Design review of an antibody Fv against a cyanobacterial 2Fe-2S ferredoxin

The binder covered a set of β-strands and their neighbouring loops on a 2Fe-2S ferredoxin from Cyanophyceae. This surface offered exposed backbone for hydrogen bonding, a hydrophobic patch and a charged rim.

Target sequence: MQLFDNMSYPQKRFVMVCQHSSCSVQGASELLLAWQTAALPEDVIVMTSGCQGQCSTSPTVRIIPEETWYCRVKPEDVSQIVEEHLKNGQPVERLLHPRIHAQ

Starting Fv: VH: EVQLVQSGAEVKKPGSSVKVSCKASGGITEYDLDSWVRQAPGQGLEWMGGILPFYDTTNYAQKFQGRVTITADESTSTAYMELSSLRSEDTAVYYCARIDIIEDIIYIWGQGTLVTVSS VL: NFMLTQPHSVSESPGKTVTISCTRSSGKIGRFYVYWYQQRPGSAPTTVIYRTNETPSGVPDRFSGSIDSSSNSASLTISGLKTEDEADYYCQSYKGTPDPYVFGGGTKLTVL

Co-folded model of the target and the binder:
Amino acid sequence: MQLFDNMSYPQKRFVMVCQHSSCSVQGASELLLAWQTAALPEDVIVMTSGCQGQCSTSPTVRIIPEETWYCRVKPEDVSQIVEEHLKNGQPVERLLHPRIHAQ
Amino acid sequence: EVQLVQSGAEVKKPGSSVKVSCKASGGITEYDLDSWVRQAPGQGLEWMGGILPFYDTTNYAQKFQGRVTITADESTSTAYMELSSLRSEDTAVYYCARIDIIEDIIYIWGQGTLVTVSS
Amino acid sequence: NFMLTQPHSVSESPGKTVTISCTRSSGKIGRFYVYWYQQRPGSAPTTVIYRTNETPSGVPDRFSGSIDSSSNSASLTISGLKTEDEADYYCQSYKGTPDPYVFGGGTKLTVL
């Protein structure tokens, strides 16, 4: 895989922050604001999403195209995700979706 | 081949809302953003926001946050943009457009919908 | 945030060459692709340049795009101007969150 890694395609990452009312969580607007004001890498776009089918693990944050799913994300978790995962490639294991990312 | 066909022109009073539709005639990929761009008379292009129907995911331009709602109806291949609390400066032609979010290119445009806001 | 600044208007004679600039106010222009759209009066825009210097199928080769790092600008160049090239031209580039898609102010090209 020498000439071909995740950085060759796609170029960008999309952080989808769930705002769906049926998965509703207190502080959903505060979580989105934390993402929108974070010091993100230039290749990261924040988007809001509807139901991703994972309401029991809300607030859900899904990162595409890599398909990393974080559960029960609070505004205070955003800086750790940015620094460890988005900047340094190390997923924040305590927040990983237990069924999608089962070990 | 994809075509985007929009609803007809509308005249609105200040303070009201408008909902513009955009029907697509072709398929969509998971990275196609159904988006909206407006153009005030004699002015340039301004991106308003979009939806990724495959992911049920939206992004709204900061200027329009709180006033714009973009939805998609997959059964009819139709996207909708609703703009509330209309002001005279919202008078514009509203285009739907598909953006490939990986390439950041707008590769197809609707014909435009003139919305006039006057008292 | 950044802006893309274009001249308000340019004019040139048929058969000649015109260049329309698109200057980025912050961040390096060459880090992201630049796109160019042509809009004729009463019509929706159409793409004439993508990925900074590539032309879509059906767009004449006399349309070309380039980057100038020293002025932090992109350029659309139209050679062998035809009267049908008279239109408004918009550059567009990526900005990032929250407003990822930025357009230049537009340039009216007159072919005299």

All structures were computed, and every statement about binding rests on a prediction rather than a measurement. Numbering is sequential along each chain; binder residues carry VH or VL, and unprefixed residues belong to the target.

At the start, CDR-H2 paired with the backbone of T48 and G50 and covered M16 and M47. CDR-H3 reached K12 and F14, CDR-L1 met E42, and CDR-L3 lay against I45 and V46. Each variant was built on and compared with the best design so far, called the incumbent.

1. VH T57I replaced a CDR-H2 threonine nestled among M16, M47, T48 and S49. The variant's predicted affinity was far lower than that of the starting design, which stayed the incumbent. No reliable binding arrangement emerged. Although isoleucine generally suits methionine neighbours, it may have been too large for this space.

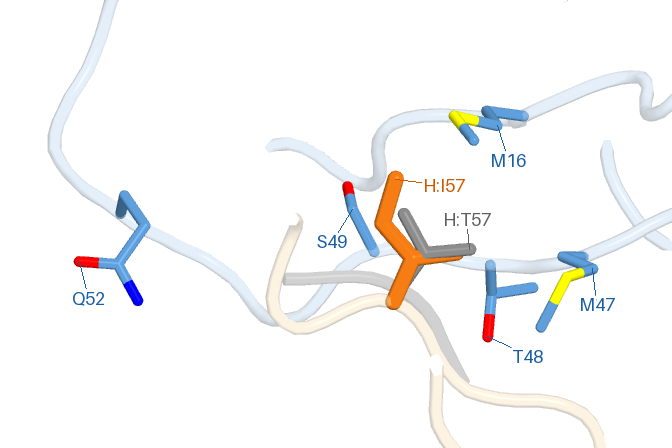
VH T57I beside M16, M47, T48 and S49, with the old side chain gray, the new one orange and target residues blue. The close-ups each come from a single predicted structure, whose polar contacts are dashed; the text follows the consensus of the predictions, so the two can differ.

2. VL R31K changed a CDR-L1 arginine that formed a salt bridge with E42. The modelled bond with the target was stronger than in the incumbent, and the edit was carried forward. The lysine gave up the bridge and only grazed Y9 and P10, while VH I102 gained contact with F14. The benefit may have come from a resettling of the wider interface.

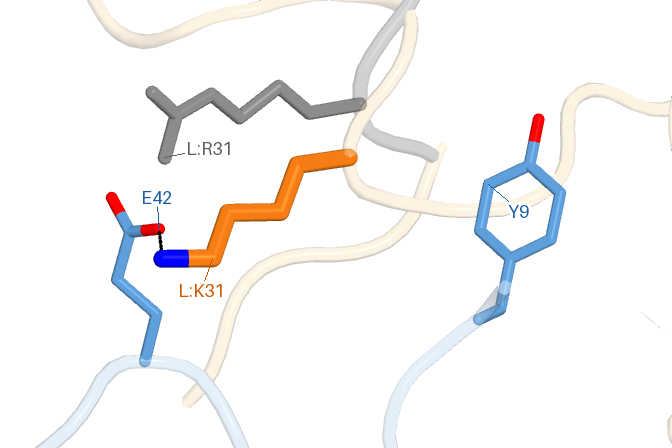
VL R31K with target residues Y9 and E42.

3. VH Y55F removed the hydroxyl from a CDR-H2 tyrosine that lay against M16, R62 and I64 and hydrogen-bonded through its backbone to Q52. The predicted outcome was a loss of affinity, and the edit was dropped. Phenylalanine kept all these contacts, so they did not explain the loss. The hydroxyl may have suited the polar surroundings of R62 and E67.

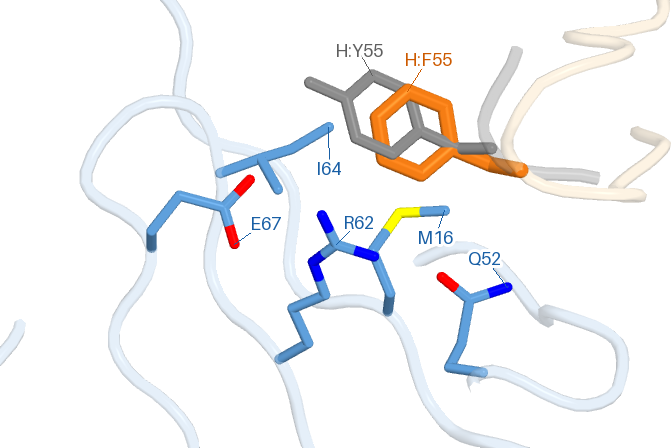
VH Y55F among M16, Q52, R62, I64 and E67.

4. VL R51Y replaced a CDR-L2 arginine with no lasting target contact. The variant's computed grip was far looser than before, so arginine stayed. Tyrosine found no steady partner either. Elsewhere, VL gained contacts with P10, E42 and V44, while VH N59 lost its hydrogen bond to the V46 backbone and VH I102 left F14. The effect was presumably indirect.

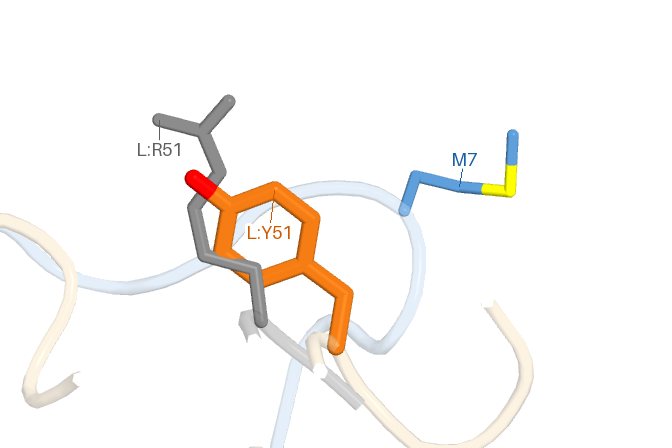
VL R51Y near target residue M7.

5. VL G96Y added a large side chain where CDR-L3 made a backbone-to-backbone hydrogen bond with E42. The variant was predicted to be a worse binder than the incumbent and was set aside. The ring rested against L40, V44 and I45, but the E42 bond disappeared, as did the contacts of VH N59 with V46 and VL P100 with I45. Glycine probably allowed a loop shape worth more than the added packing.

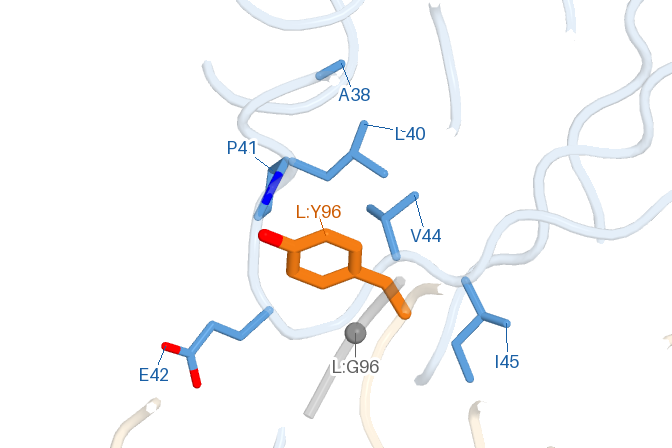
VL G96Y beside L40, E42, V44 and I45.

6. VL R51L put an aliphatic residue in place of the CDR-L2 arginine, which held no target residue steadily. Expected affinity was lower than the incumbent's, and the edit was discarded. Leucine also stayed unengaged, while VH I101 lost its backbone hydrogen bond to K12 and VH I102 left F14. Both replacements disturbed CDR-H3 contacts, suggesting that the arginine helped position that loop.

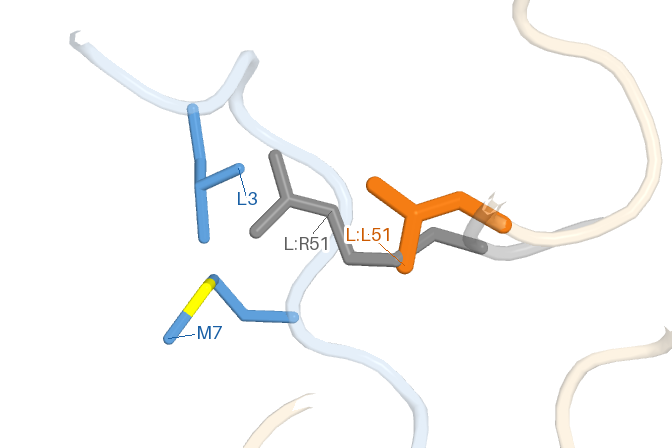
VL R51L near target residues L3 and M7.

7. VH T57E introduced a charge where threonine touched M16, M47 and S49. The predicted bond with the target was far weaker than in the incumbent, which was retained. The variant could not be placed on the target with confidence. Like isoleucine, glutamate was probably too large, and burying its charge between methionines would have added a further cost.

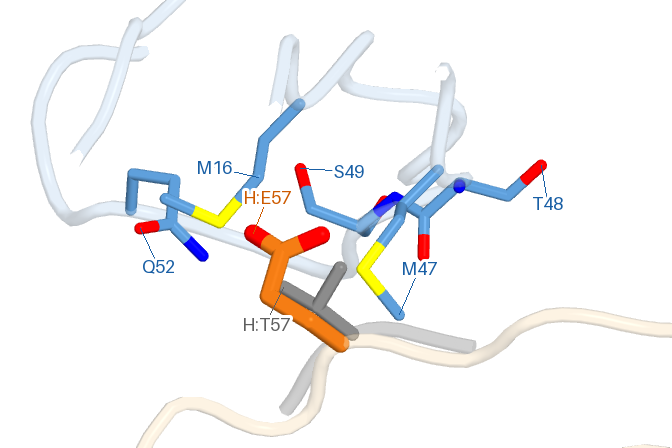
VH T57E laid onto the earlier design's pose, beside M16, M47, T48 and S49.

8. VH T58W enlarged a CDR-H2 residue whose backbone paired with that of T48. The prediction was a large gain of affinity, and the variant became the incumbent. Tryptophan preserved the pairing and spread across T48, S49 and G50. CDR-L3 gained hydrogen bonds to the E42 and V44 backbones, although VH I102 left F14 and P65. The broad ring likely helped by covering small residues that threonine had left exposed.

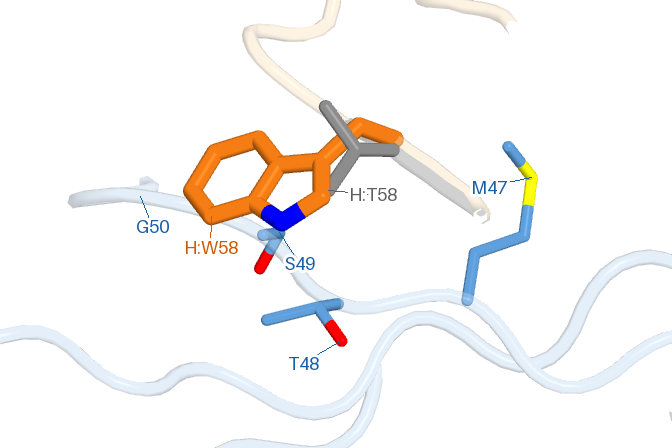
VH T58W alongside M47, T48, S49 and G50.

9. VH W58S exchanged the ring lying over T48, S49 and G50 for a small polar side chain. The modelled grip was looser than before, so tryptophan remained. Serine kept the backbone pairing and added a hydrogen bond to T48 but lost the packing, supporting the view that surface coverage mattered here.

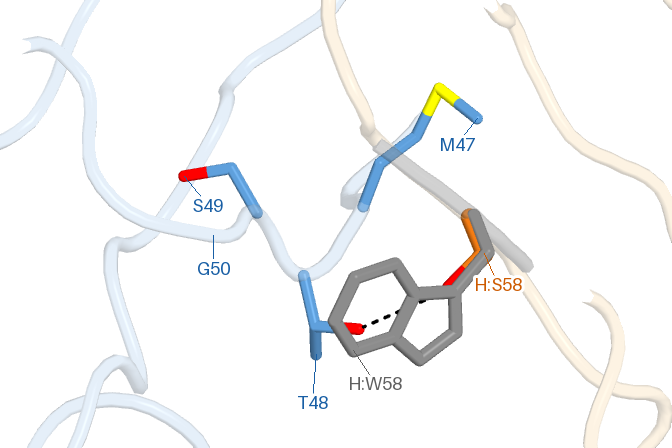
VH W58S alongside M47, T48, S49 and G50.

10. VH T57A trimmed the threonine that sat against M16, M47 and S49. The variant was a better predicted binder than the incumbent and replaced it. Alanine reached the same residues, and VL G96 regained its backbone bond with E42. Taken with the isoleucine and glutamate results, this suggested a tight space where a small side chain let CDR-H2 settle closely.

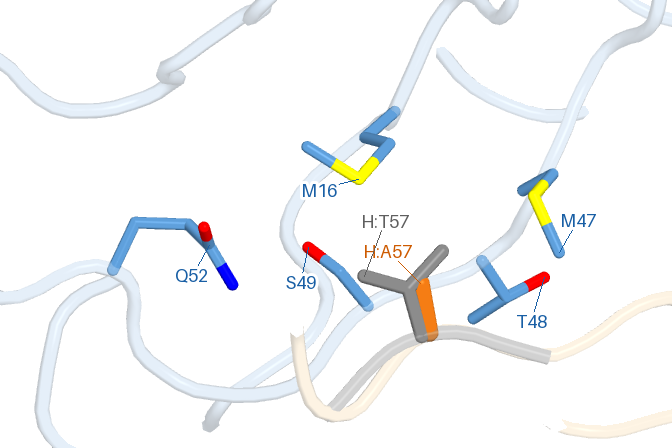
VH T57A beside M16, M47, T48 and S49.

11. VL G27N + VL P100V changed a CDR-L1 glycine without a steady contact and a CDR-L3 proline resting on I45. Computed affinity was about the same as the incumbent's, and neither edit was kept. Asparagine found no partner, while valine still met I45. New VH contacts with K12 and F14 may have offset the loss of CDR-L3 backbone bonds to E42 and V44.

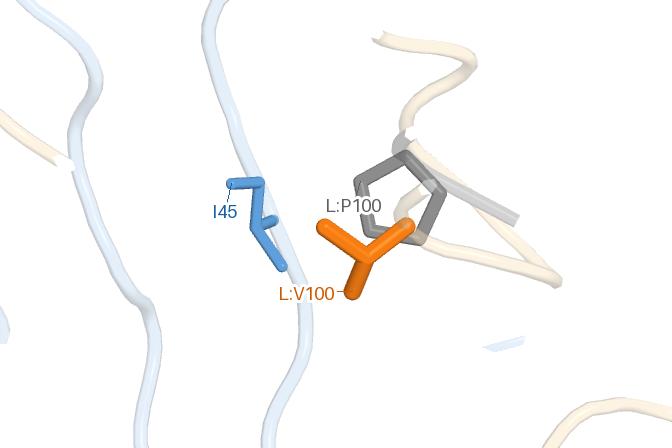
VL P100V against target residue I45.

12. VH I102V shortened a CDR-H3 side chain that touched P65. The predicted bond was about as strong as in the incumbent, so isoleucine stayed. Valine still reached P65, and CDR-L1 gained contacts with Q11 to no evident benefit. The extra carbon of isoleucine appeared dispensable.

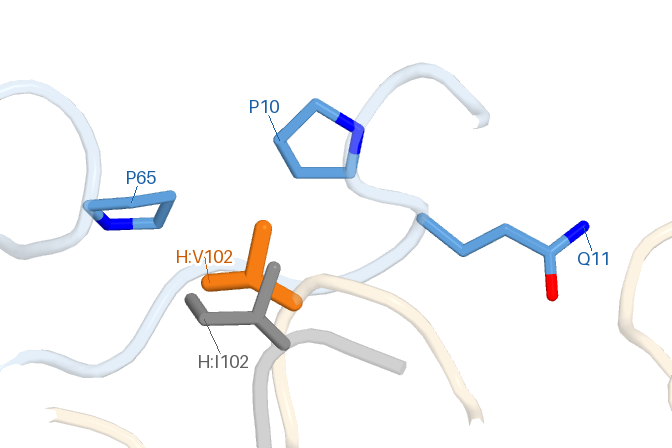
VH I102V with P10, Q11 and P65.

13. VL G27H gave a side chain to the CDR-L1 glycine, which had no regular target partner. The predicted outcome was essentially no change in affinity, and the incumbent stood. Histidine leaned against E42, but VL G96 lost its backbone bond to that same residue, possibly an even trade.

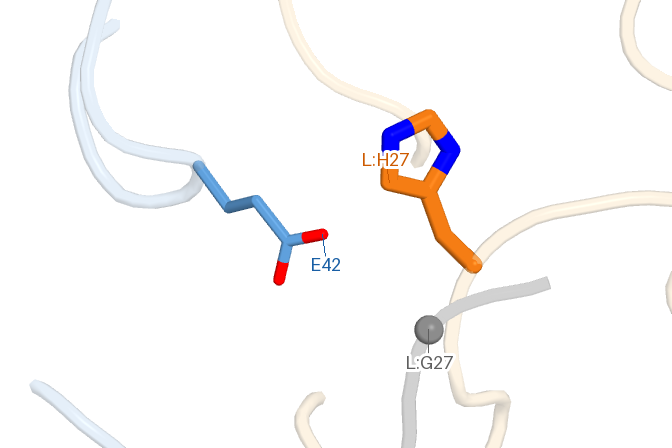
VL G27H beside target residue E42.

14. VL Y94H altered a CDR-L3 tyrosine that touched K12, D43 and I45 and hydrogen-bonded to the E42 and D43 backbones. The expected grip was neither clearly tighter nor looser, and the edit was not adopted. Histidine kept only the K12 contact, and VH D104 lost its salt bridge with K12. The tyrosine's extensive contacts apparently brought little net benefit.

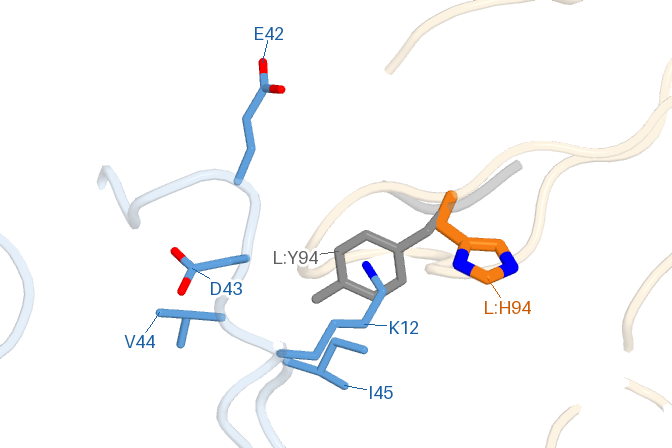
VL Y94H among K12, E42, D43 and I45.

15. VH N59D + VL Y94S changed that same tyrosine along with a CDR-H2 asparagine that touched M47 and hydrogen-bonded to the V46 backbone. The variant was modelled as a better binder than the incumbent, and both edits were carried forward. Aspartate kept only the M47 contact, and serine hydrogen-bonded to K12. CDR-L1 gained contacts with Q11 and K12, while salt bridges from VH D104 to K12 and VL K31 to E42 were lost. Serine may have made room around K12, but neither edit was tested alone.

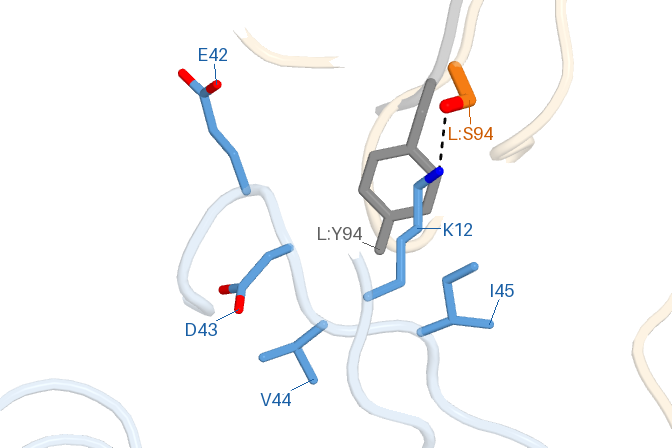
VL Y94S among K12, E42, D43 and I45.

16. VH D104K reversed the charge of a CDR-H3 residue that by then only brushed Q11. Predicted affinity roughly matched the incumbent's, and aspartate was retained. Lysine made no lasting contact; VL K31 regained a salt bridge with E42, and VL Y101 left I45. With the K12 bridge already gone, charge at this position probably mattered little.

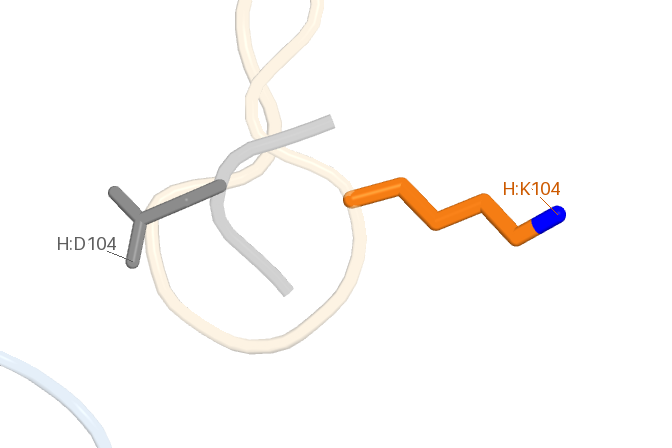
VH D104K, with the old binder laid onto the new pose and no target residue near enough to draw.

17. VH Y55R + VH W58L replaced the tyrosine lying on M16, R62 and I64 and the tryptophan covering T48, S49 and G50. The computed bond was far weaker than in the incumbent, and both edits were rejected. Arginine still touched M16 and I64 and bridged to E67, but sat near the positive R62 and lost the Q52 hydrogen bond. Leucine kept only the T48 backbone pairing. Repulsion and lost coverage could both have contributed, though their shares were not separable.

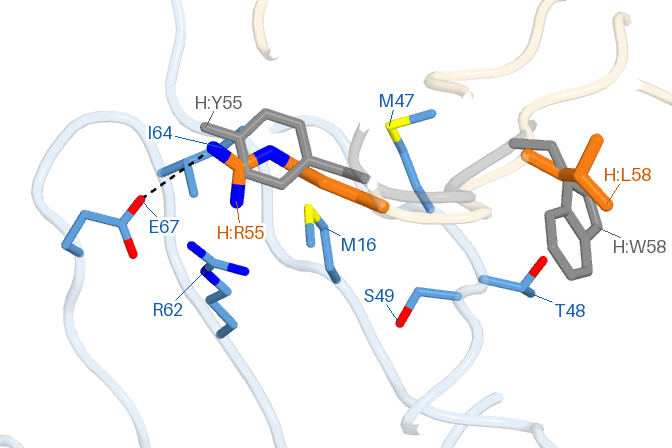
VH Y55R + VH W58L with M16, T48, S49, R62, I64 and E67.

18. VH I102R put a long, charged side chain where isoleucine touched P10 and P65. The prediction showed no appreciable change in affinity, and the incumbent was kept. Arginine held on to P10, while both it and VH Y31 lost contact with P65. This position seemed open enough to accommodate a charge.

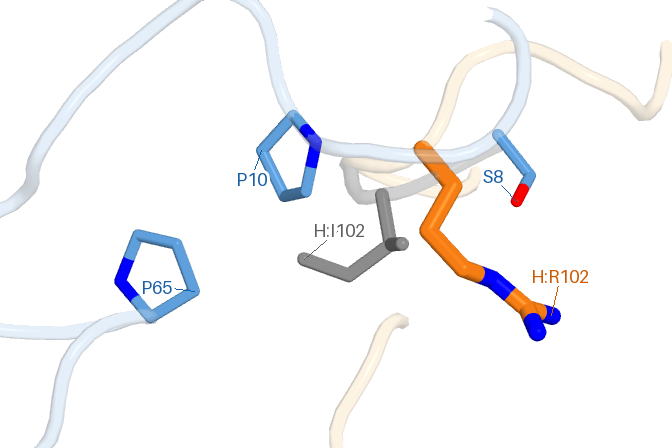
VH I102R near S8, P10 and P65.

The best design overall was variant 15, which carried VH T57A + VH T58W + VH N59D + VL R31K + VL Y94S. It was predicted to bind far better than the starting Fv, with a confidently modelled interface.

Final Fv: VH: EVQLVQSGAEVKKPGSSVKVSCKASGGITEYDLDSWVRQAPGQGLEWMGGILPFYDAWDYAQKFQGRVTITADESTSTAYMELSSLRSEDTAVYYCARIDIIEDIIYIWGQGTLVTVSS VL: NFMLTQPHSVSESPGKTVTISCTRSSGKIGKFYVYWYQQRPGSAPTTVIYRTNETPSGVPDRFSGSIDSSSNSASLTISGLKTEDEADYYCQSSKGTPDPYVFGGGTKLTVL

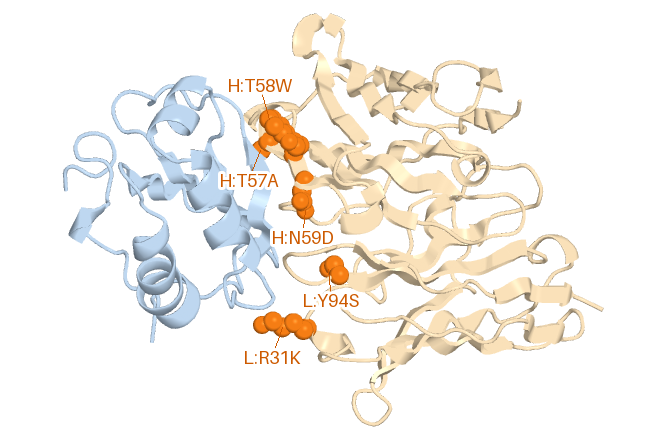
The whole final complex, with the target pale blue, the binder pale orange and side chains that differ from the start as orange spheres.

The predictions favored a binder anchored by CDR-H2, with its backbone paired to T48 and G50. They preferred tyrosine at VH 55 against M16, R62 and I64, a small alanine at VH 57 against M16 and M47, and a broad tryptophan at VH 58 over T48 to G50. In VL, they favored glycine at VL 96 for backbone pairing with E42, lysine at VL 31, and arginine at VL 51 despite its lack of a steady contact. Aspartate at VH 59 and serine at VL 94 were supported only as a pair.

The changes to avoid were bulk or negative charge at VH 57, loss of the VH 55 hydroxyl or the VH 58 ring, a large side chain at VL 96, hydrophobic replacements at VL 51, and possibly a positive charge beside R62. The edits tried at VH 102, VH 104, VL 27 and VL 100 made little difference. Overall, predicted affinity appeared to depend more on close fit along the target's strands than on salt bridges around the rim.